The target is a contact-dependent growth inhibition system immunity protein from Streptomycetaceae.

Target sequence: MASPDGRPTRLVATAHALRRRPIGELTVEDMRLLIGQDVGLPQLLPLALNVLRDNPMAEGDMYEGDLLAAVLTRSPAVWATPSGLGPELRAIVSELTDLPPGLQQKVERFLTS

Starting nanobody (VHH), numbered sequentially along the chain: QVQLQESGGGLVQAGGSLRLSCAASGRTSIIIAIGWFRQAPGKEREFVAAILRRLGSTKYVDSVKGRFTISRDNSKNTVYLEMNSLKPEDTAVYYCGALTPDGTSLYEPSDYGYWGQGTQVTVSS

The predicted pose of the binder on its target:
């Protein structure tokens, strides 16, 4: 995404810089940011799901569960790809209870769509 | 890995009520949702209602909203379909199915991995 004068926005510049880093060095916040912008999904979603399997409420810089929220709100086409990622995410979130209302709504929408 | 058994079907007059049960056993932890479907002779199996195992969220086909209620008792691994104000067009074999992580849609019978044997519901005028 570029500003009206053609220069990259800070979000776009930050996402570009993070894409140059080795994937093994990415933090939860790095993944939250990039996934939320649909950047690097084939490489990042498996890593994010590994994190979420161990801690579904993993927190970047915004709030508890913000990584899960970024993952859950991808378009349905992302999960339609025969990658095994859809089944894995469904398995992870189907066990969750006692979620904050906004996150619960996203899980419900994901599981009932 | 999952076994489902329906019960509670029968013959009832229009306007009457029935309560169907779907008892799940085996590896019930892999169940995302239980769905009720029905199949009239010569027709395809169609969605009626579904409930998420853990969260308890429900979905219904429009033609049964306000008349049917799906609920669960997790302590018994059992899902219920309370059917009120029954009509002759509700006559069908009712099946419960289990949606597992490999399935995507609550509404599509082909996405359900496990099924019960079915229970007949007949609504006479």
């Amino acid at each position: 995404m570029a500003s009206p004068d053609g220069r990259p926005t800070r979000l776009v510049a930050t996402a570009h810089a993070l894409r140059r880093r080795p994937i093994g060095e990415l933090t939860v916040e790095d993944m939250r940011l990039l996934i939320g912008q649909d950047v690097g999904l084939p490489q990042l979603l498996p890593l994010a799901l590994n994190v979420l399997r161990d801690n579904p409420m993993a927190e970047g810089d915004m709030y508890e569960g913000d990584l899960l929220a970024a993952v859950l709100t991808r378009s349905p086409a992302v999960w339609a790809t025969p990658s095994g990622l859809g089944p894995e995410l469904r398995a992870i979130v189907s066990e969750l209870t006692d979620l904050p209302p906004g996150l619960q709504q996203k899980v419900e929408r994901f599981l009932t769509s | 890995q999952v076994q489902l058994q329906e019960s509670g079907g029968g013959l009832v007059q229009a306007g009457g009520s029935l309560r169907l049960s779907c008892a799940a056993s085996g590896r019930t932890s892999i169940i995302i949702a239980i769905g009720w479907f029905r199949q009239a002779p010569g027709k395809e199996r169609e969605f009626v209602a579904a409930i998420l195992r853990r969260l308890g969220s429900t979905k219904y086909v429009d033609s049964v909203k306000g008349r049917f209620t799906i609920s669960r008792d997790n302590s018994k691994n059992t899902v219920y379909l309370e059917m009120n104000s029954l009509k002759p067009e509700d006559t069908a074999v009712y099946y419960c199915g289990a949606l597992t992580p490999d399935g995507t849609s609550l509404y599509e019978p082909s996405d359900y991995g496990y099924w019960g044997q079915g229970t007949q519901v007949t609504v006479s005028s």

All structures here are computed models of binder and target together, and the binding outcomes are predictions drawn from them, not measurements.

It seems from the model that the P101->A mutant binds the target less strongly than the parent, here the starting design. P101, in the binder's CDR3, rests against target P87 and A91, while its backbone hydrogen-bonds to target R90. With alanine, no reliable bound structure emerges. Proline both offers a nonpolar ring and restricts the backbone, so replacing it may cost packing and loop shape together.

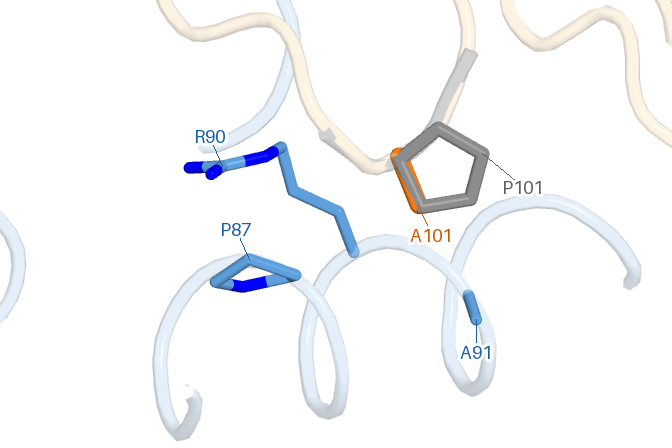
P101->A beside target P87, R90 and A91, with the old side chain in gray, the new one in orange and target residues in blue. Throughout, dashed lines are the polar contacts of just the one model drawn; the description keeps to bonds found in a majority of the models.

If you make G103->R in this binder, predicted binding to the target goes down. G103, also in CDR3, hydrogen-bonds to target R90 through its backbone, and the arginine mutant cannot be placed on the target with confidence. The loop may need a backbone geometry that glycine adopts easily, or a large positive side chain may fit poorly at this particular spot.

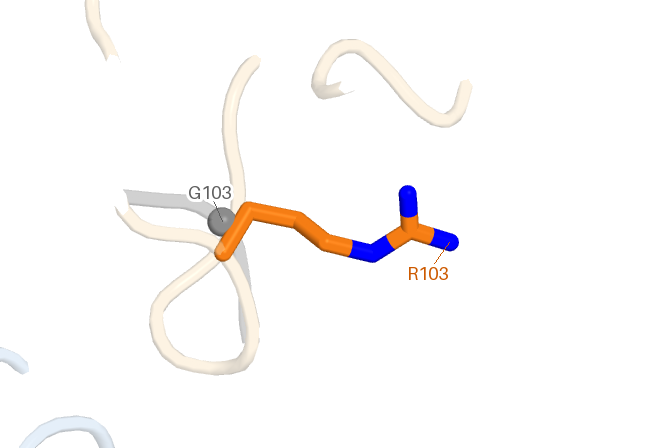
G103->R, with no target residue near enough to be drawn.

Note that A33->G is expected to weaken the complex. A33, in CDR1, has no consistent contact with the target, yet the glycine mutant lacks a well-defined binding mode. Contacts do not explain this result. One possibility is that glycine loosens the backbone next to binder I32, which does touch the target.

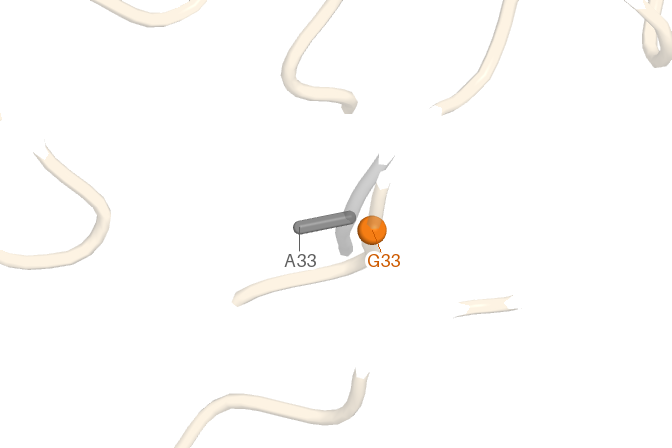
The A33->G site, with no target residue within drawing range.

S29->D makes predicted binding about the same. S29 of CDR1 only grazes target E95, and aspartate does likewise. A negative charge near a glutamate might look costly, but the contact is probably too marginal for this change to matter. The parent keeps its serine.

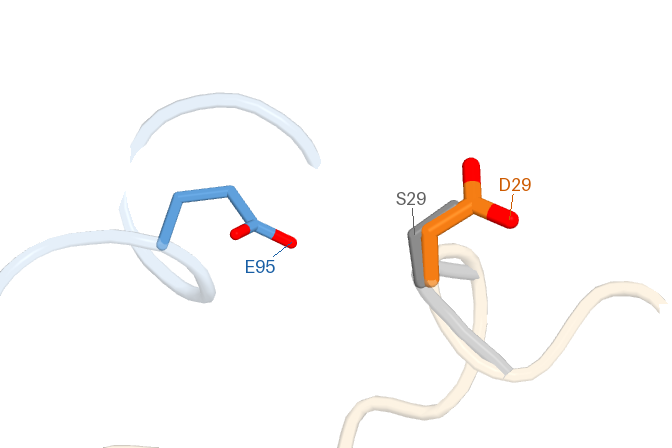
S29->D shown with target E95.

The L55->F mutant is predicted to bind the target less avidly than the parent. L55, in CDR2, lies against target Q104 and V107. Phenylalanine keeps those partners and also reaches target E108 and L111. Its neighbors in the binder adjust: L52 now touches target E108, while S57 stops packing against it. The bulky ring may be disturbing an arrangement that already fits, so touching more of the target need not mean a better interface.

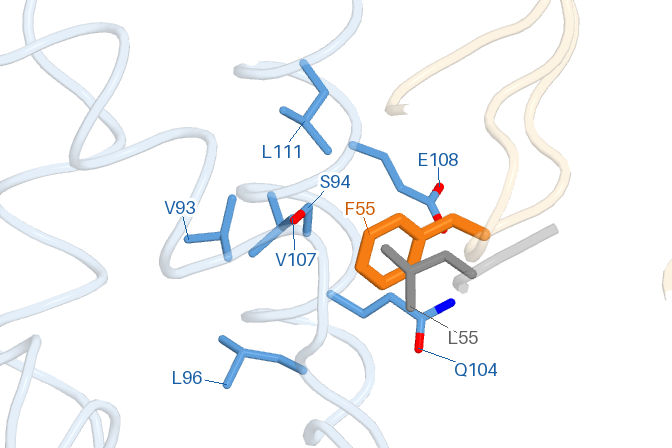
L55->F among target V93, S94, L96, Q104, V107, E108 and L111.

Try S29->K, and binding to the target drops, per the model. Lysine could in principle pair with target E95, but like serine it merely brushes that residue. Meanwhile, binder I32 loses its packing against target S94. The likely cost is therefore indirect, a small disturbance of CDR1 with no salt bridge to pay for it.

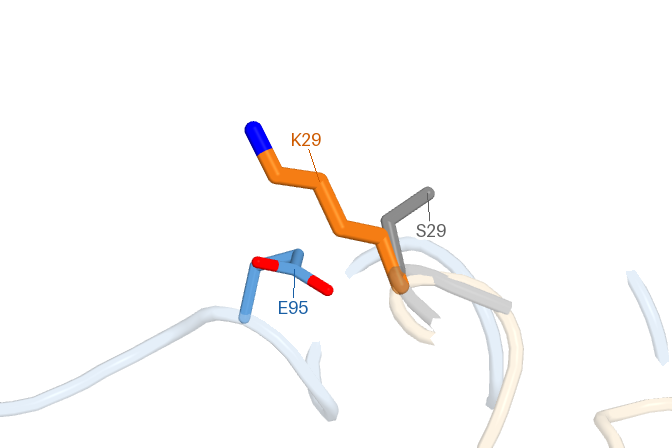
S29->K shown with target E95.

It seems that the R54->M mutant binds the target more strongly than the parent, as modelled. R54, in CDR2, lies along target S94, E95 and T97 and forms a salt bridge with that glutamate. Methionine gives up the salt bridge but packs against the same residues. Binder R53 already pairs with target E95, so position 54 may mainly need a flexible chain that covers the surface, which methionine supplies without the cost of stripping water from a charge. This mutant becomes the parent.

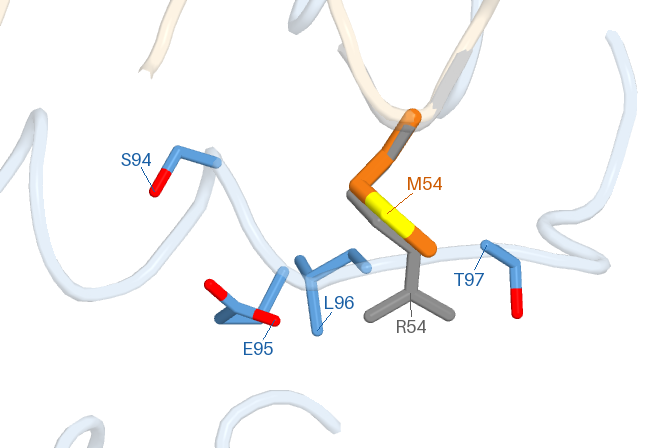
R54->M against target S94, E95, L96 and T97.

If you make K59->S in the new parent, computed binding goes down sharply. K59 of CDR2 leans on target T112, and with serine the model finds no convincing way to seat the binder. The original contact is packing, a reminder that lysine has a long hydrocarbon stem as well as a charge. Serine is presumably too short to stand in for it.

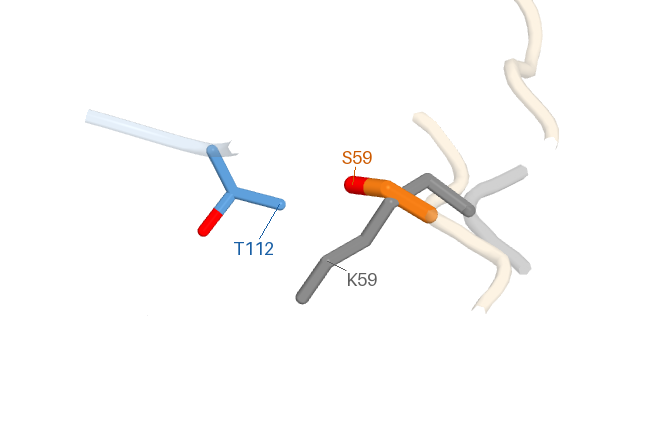
K59->S next to target T112.

Note that L52->V is expected to weaken the complex greatly. L52, in CDR2, nestles against target L111 and T112, whereas the valine mutant has no dependable bound arrangement. Both side chains are hydrophobic, but valine is shorter and branches closer to the backbone. It probably cannot reach the surface that leucine covers.

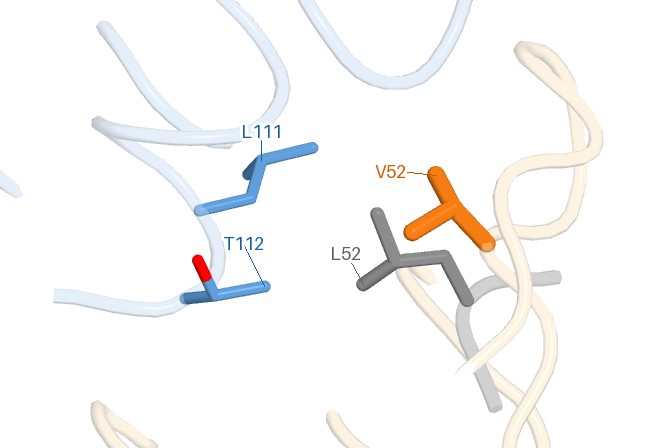
L52->V beside target L111 and T112.

I32->L makes predicted binding much weaker. I32 of CDR1 touches target R90 and S94 on one helical stretch and L111 on another. With leucine, the binder's placement becomes uncertain. The two residues are isomers, so the loss points to shape: isoleucine's branch near the backbone may suit this space, or hold CDR1 in position, in a way that leucine cannot.

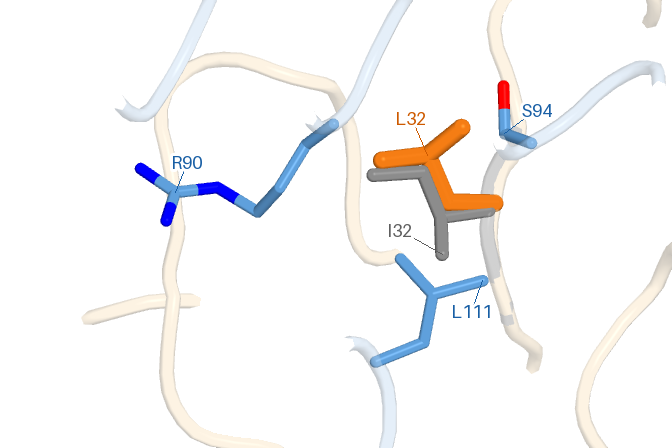
I32->L, with the mutant overlaid on the parent's pose near target R90, S94 and L111.

The P101->E mutant is predicted to bind far less avidly than the parent. Proline's packing on target P87 and A91 and its backbone hydrogen bond to target R90 give way to a complex that cannot be modelled reliably. Glutamate might have been attracted to that arginine, but no benefit appears. Since alanine also loses ground here, the simplest inference is that the proline ring itself matters.

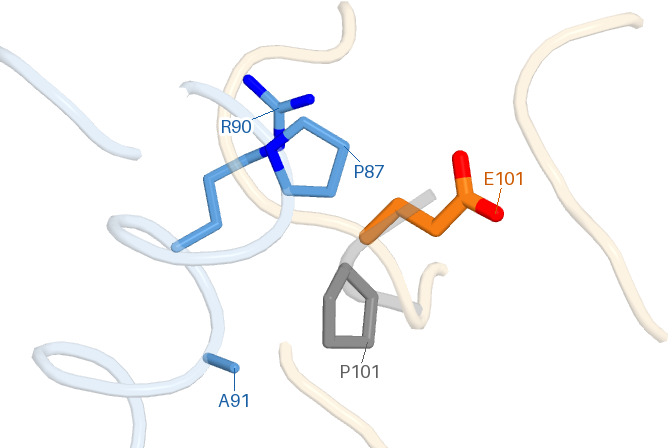
P101->E superimposed on the parent's pose, with target P87, R90 and A91.

Try T104->R, and binding to the target rises, per the model. T104 of CDR3 makes only glancing contact with target R90. Arginine reaches out to pack against target A80, although it also brings a positive charge close to target R90. The added packing apparently outweighs any repulsion, perhaps because water screens the charges. The mutation is carried forward alongside M54.

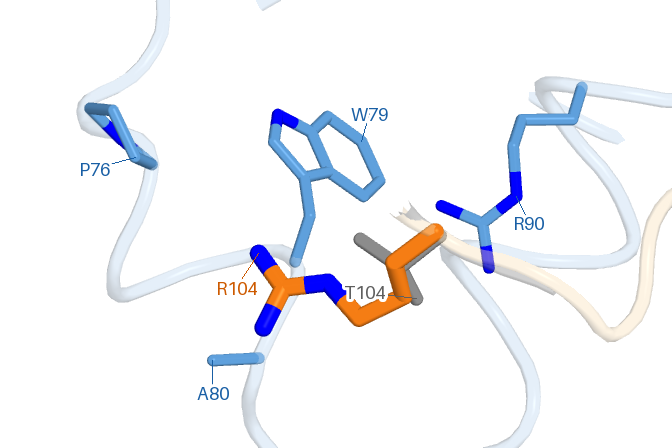
T104->R with target P76, W79, A80 and R90.

It seems from the prediction that the R53->M mutant binds much less strongly than this parent. R53, in CDR2, forms a salt bridge with target E95, and methionine leaves the binder without a trustworthy position on the target. Compare position 54, where the same substitution is favored and the packing survives. At position 53 the charge appears to be the main contribution, perhaps all the more now that M54 cannot pair with the glutamate.

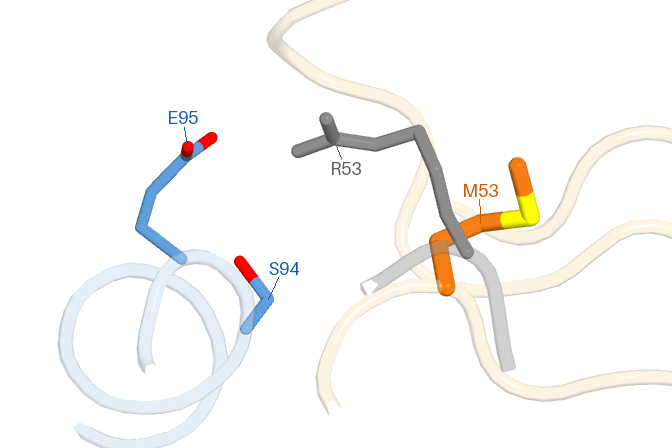
R53->M laid over the parent's pose, beside target S94 and E95.

If you make L52->Q, modelled binding goes down steeply. Leucine's contact with target L111 and T112 is again at stake, and no clear binding mode is found with glutamine. This side chain has enough length, but it would bring a polar amide to a largely nonpolar contact. Together with the valine result, this suggests that the position needs both reach and hydrophobicity.

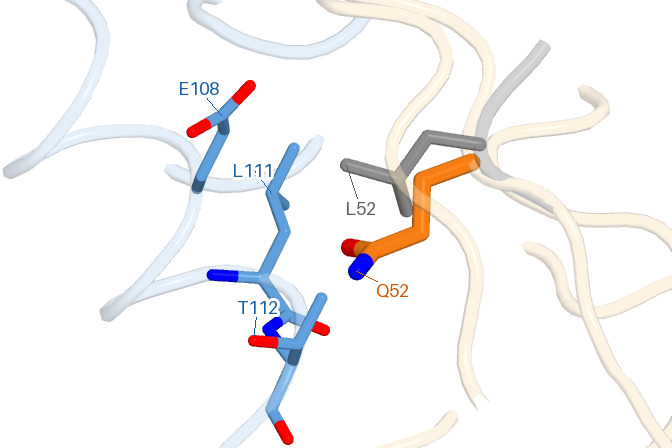
L52->Q overlaid on the parent's pose, with target E108, L111 and T112.

Note that S57->G is expected to weaken the complex substantially. S57 of CDR2 both hydrogen-bonds to target E108 and packs against it. Glycine hardly touches that glutamate, and although binder L55 picks up contact with it, this evidently does not compensate. Losing the hydroxyl is the likely cause, with extra loop flexibility a possible contributor.

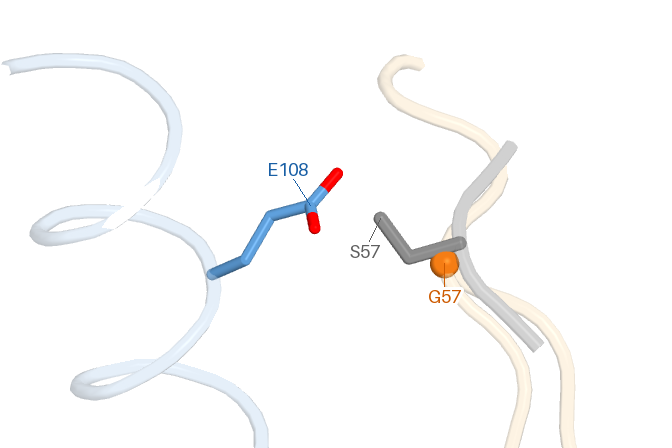
S57->G next to target E108.

S57->T makes predicted binding stronger. Threonine retains both the hydrogen bond and the packing that serine has with target E108, so the contacts alone do not explain the gain. Its extra methyl group may fill space more snugly or steady the hydroxyl in a useful orientation. T57 joins M54 and R104 in the parent.

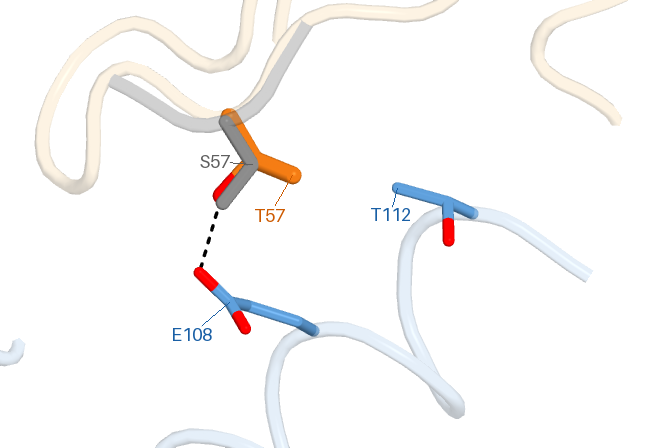
S57->T next to target E108 and T112.

The L55->K mutant is expected to bind far less avidly than the parent. Leucine sits against target Q104 and V107, while the lysine mutant yields no well-supported complex. Placing a charge against the target's valine is probably costly, even with target E108 nearby. Given that phenylalanine is also disfavored, the site seems to prefer a nonpolar side chain of moderate size.

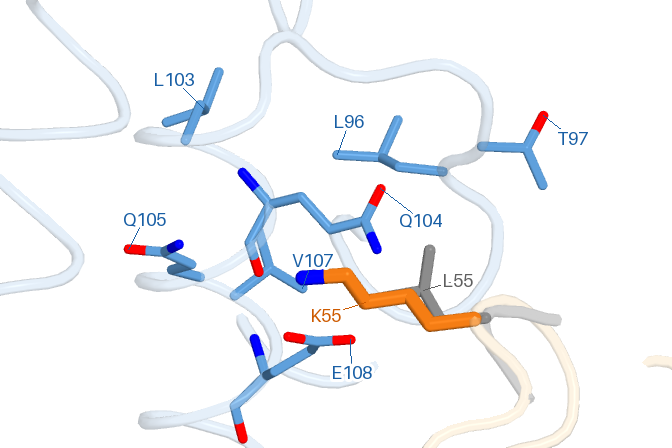
L55->K superimposed on the parent's pose, among target L96, T97, L103, Q104, Q105, V107 and E108.

Try S29->H, and binding to the target holds roughly steady, per the model. Histidine skims target E95 just as serine does, and the parent is retained. Aspartate, lysine and histidine all fail to build a firm contact from here, which suggests that this edge of CDR1 has little to offer.

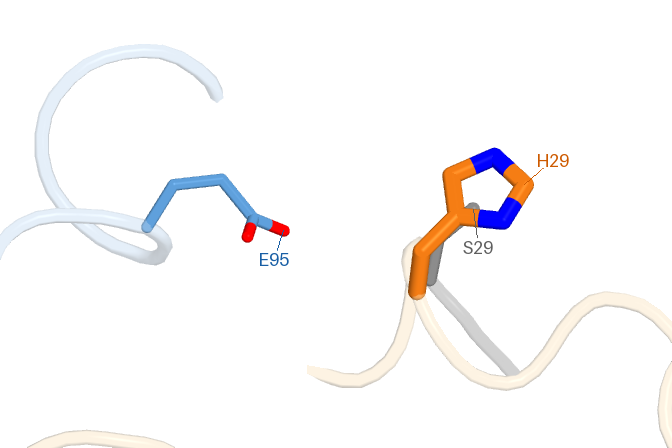
S29->H shown with target E95.

The best design overall carries R54->M, S57->T and T104->R. It is predicted to bind far better than the starting nanobody, and its interface is modelled with confidence.

Final sequence: QVQLQESGGGLVQAGGSLRLSCAASGRTSIIIAIGWFRQAPGKEREFVAAILRMLGTTKYVDSVKGRFTISRDNSKNTVYLEMNSLKPEDTAVYYCGALTPDGRSLYEPSDYGYWGQGTQVTVSS

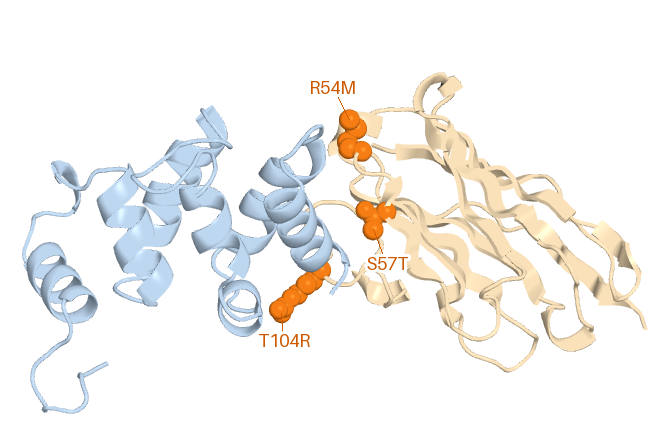
The whole final complex, with the target in pale blue, the binder in pale orange and the side chains that differ from the start as orange spheres.

Against this target, the predictions favor closely fitted nonpolar side chains along the helices. In the binder, that means isoleucine at 32 against target R90, S94 and L111, leucine at 52 against target L111 and T112, and leucine at 55 against target Q104 and V107. Methionine is preferred to arginine at 54, over target S94, E95 and T97. The favored polar partners are arginine at 53, for the salt bridge to target E95, and a hydroxyl at 57, with threonine ahead of serine, for the hydrogen bond to target E108. The long side chain of binder K59 is worth keeping against target T112.

In CDR3, the predictions favor P101 against target P87 and A91, the backbone hydrogen bonds from P101 and G103 to target R90, and an arginine at 104 that reaches target A80. Binder L106 and Y107 also pack against target T112, with Y107 hydrogen-bonding to its backbone, though no mutant tests either one.

The changes to avoid, by these predictions, are reshaping the fitted aliphatic residues or making them polar, removing the charge at 53 or the hydroxyl at 57, shortening K59, and replacing P101 or G103. Even marginal positions call for care, since glycine at 33 and lysine at 29 both lower predicted binding.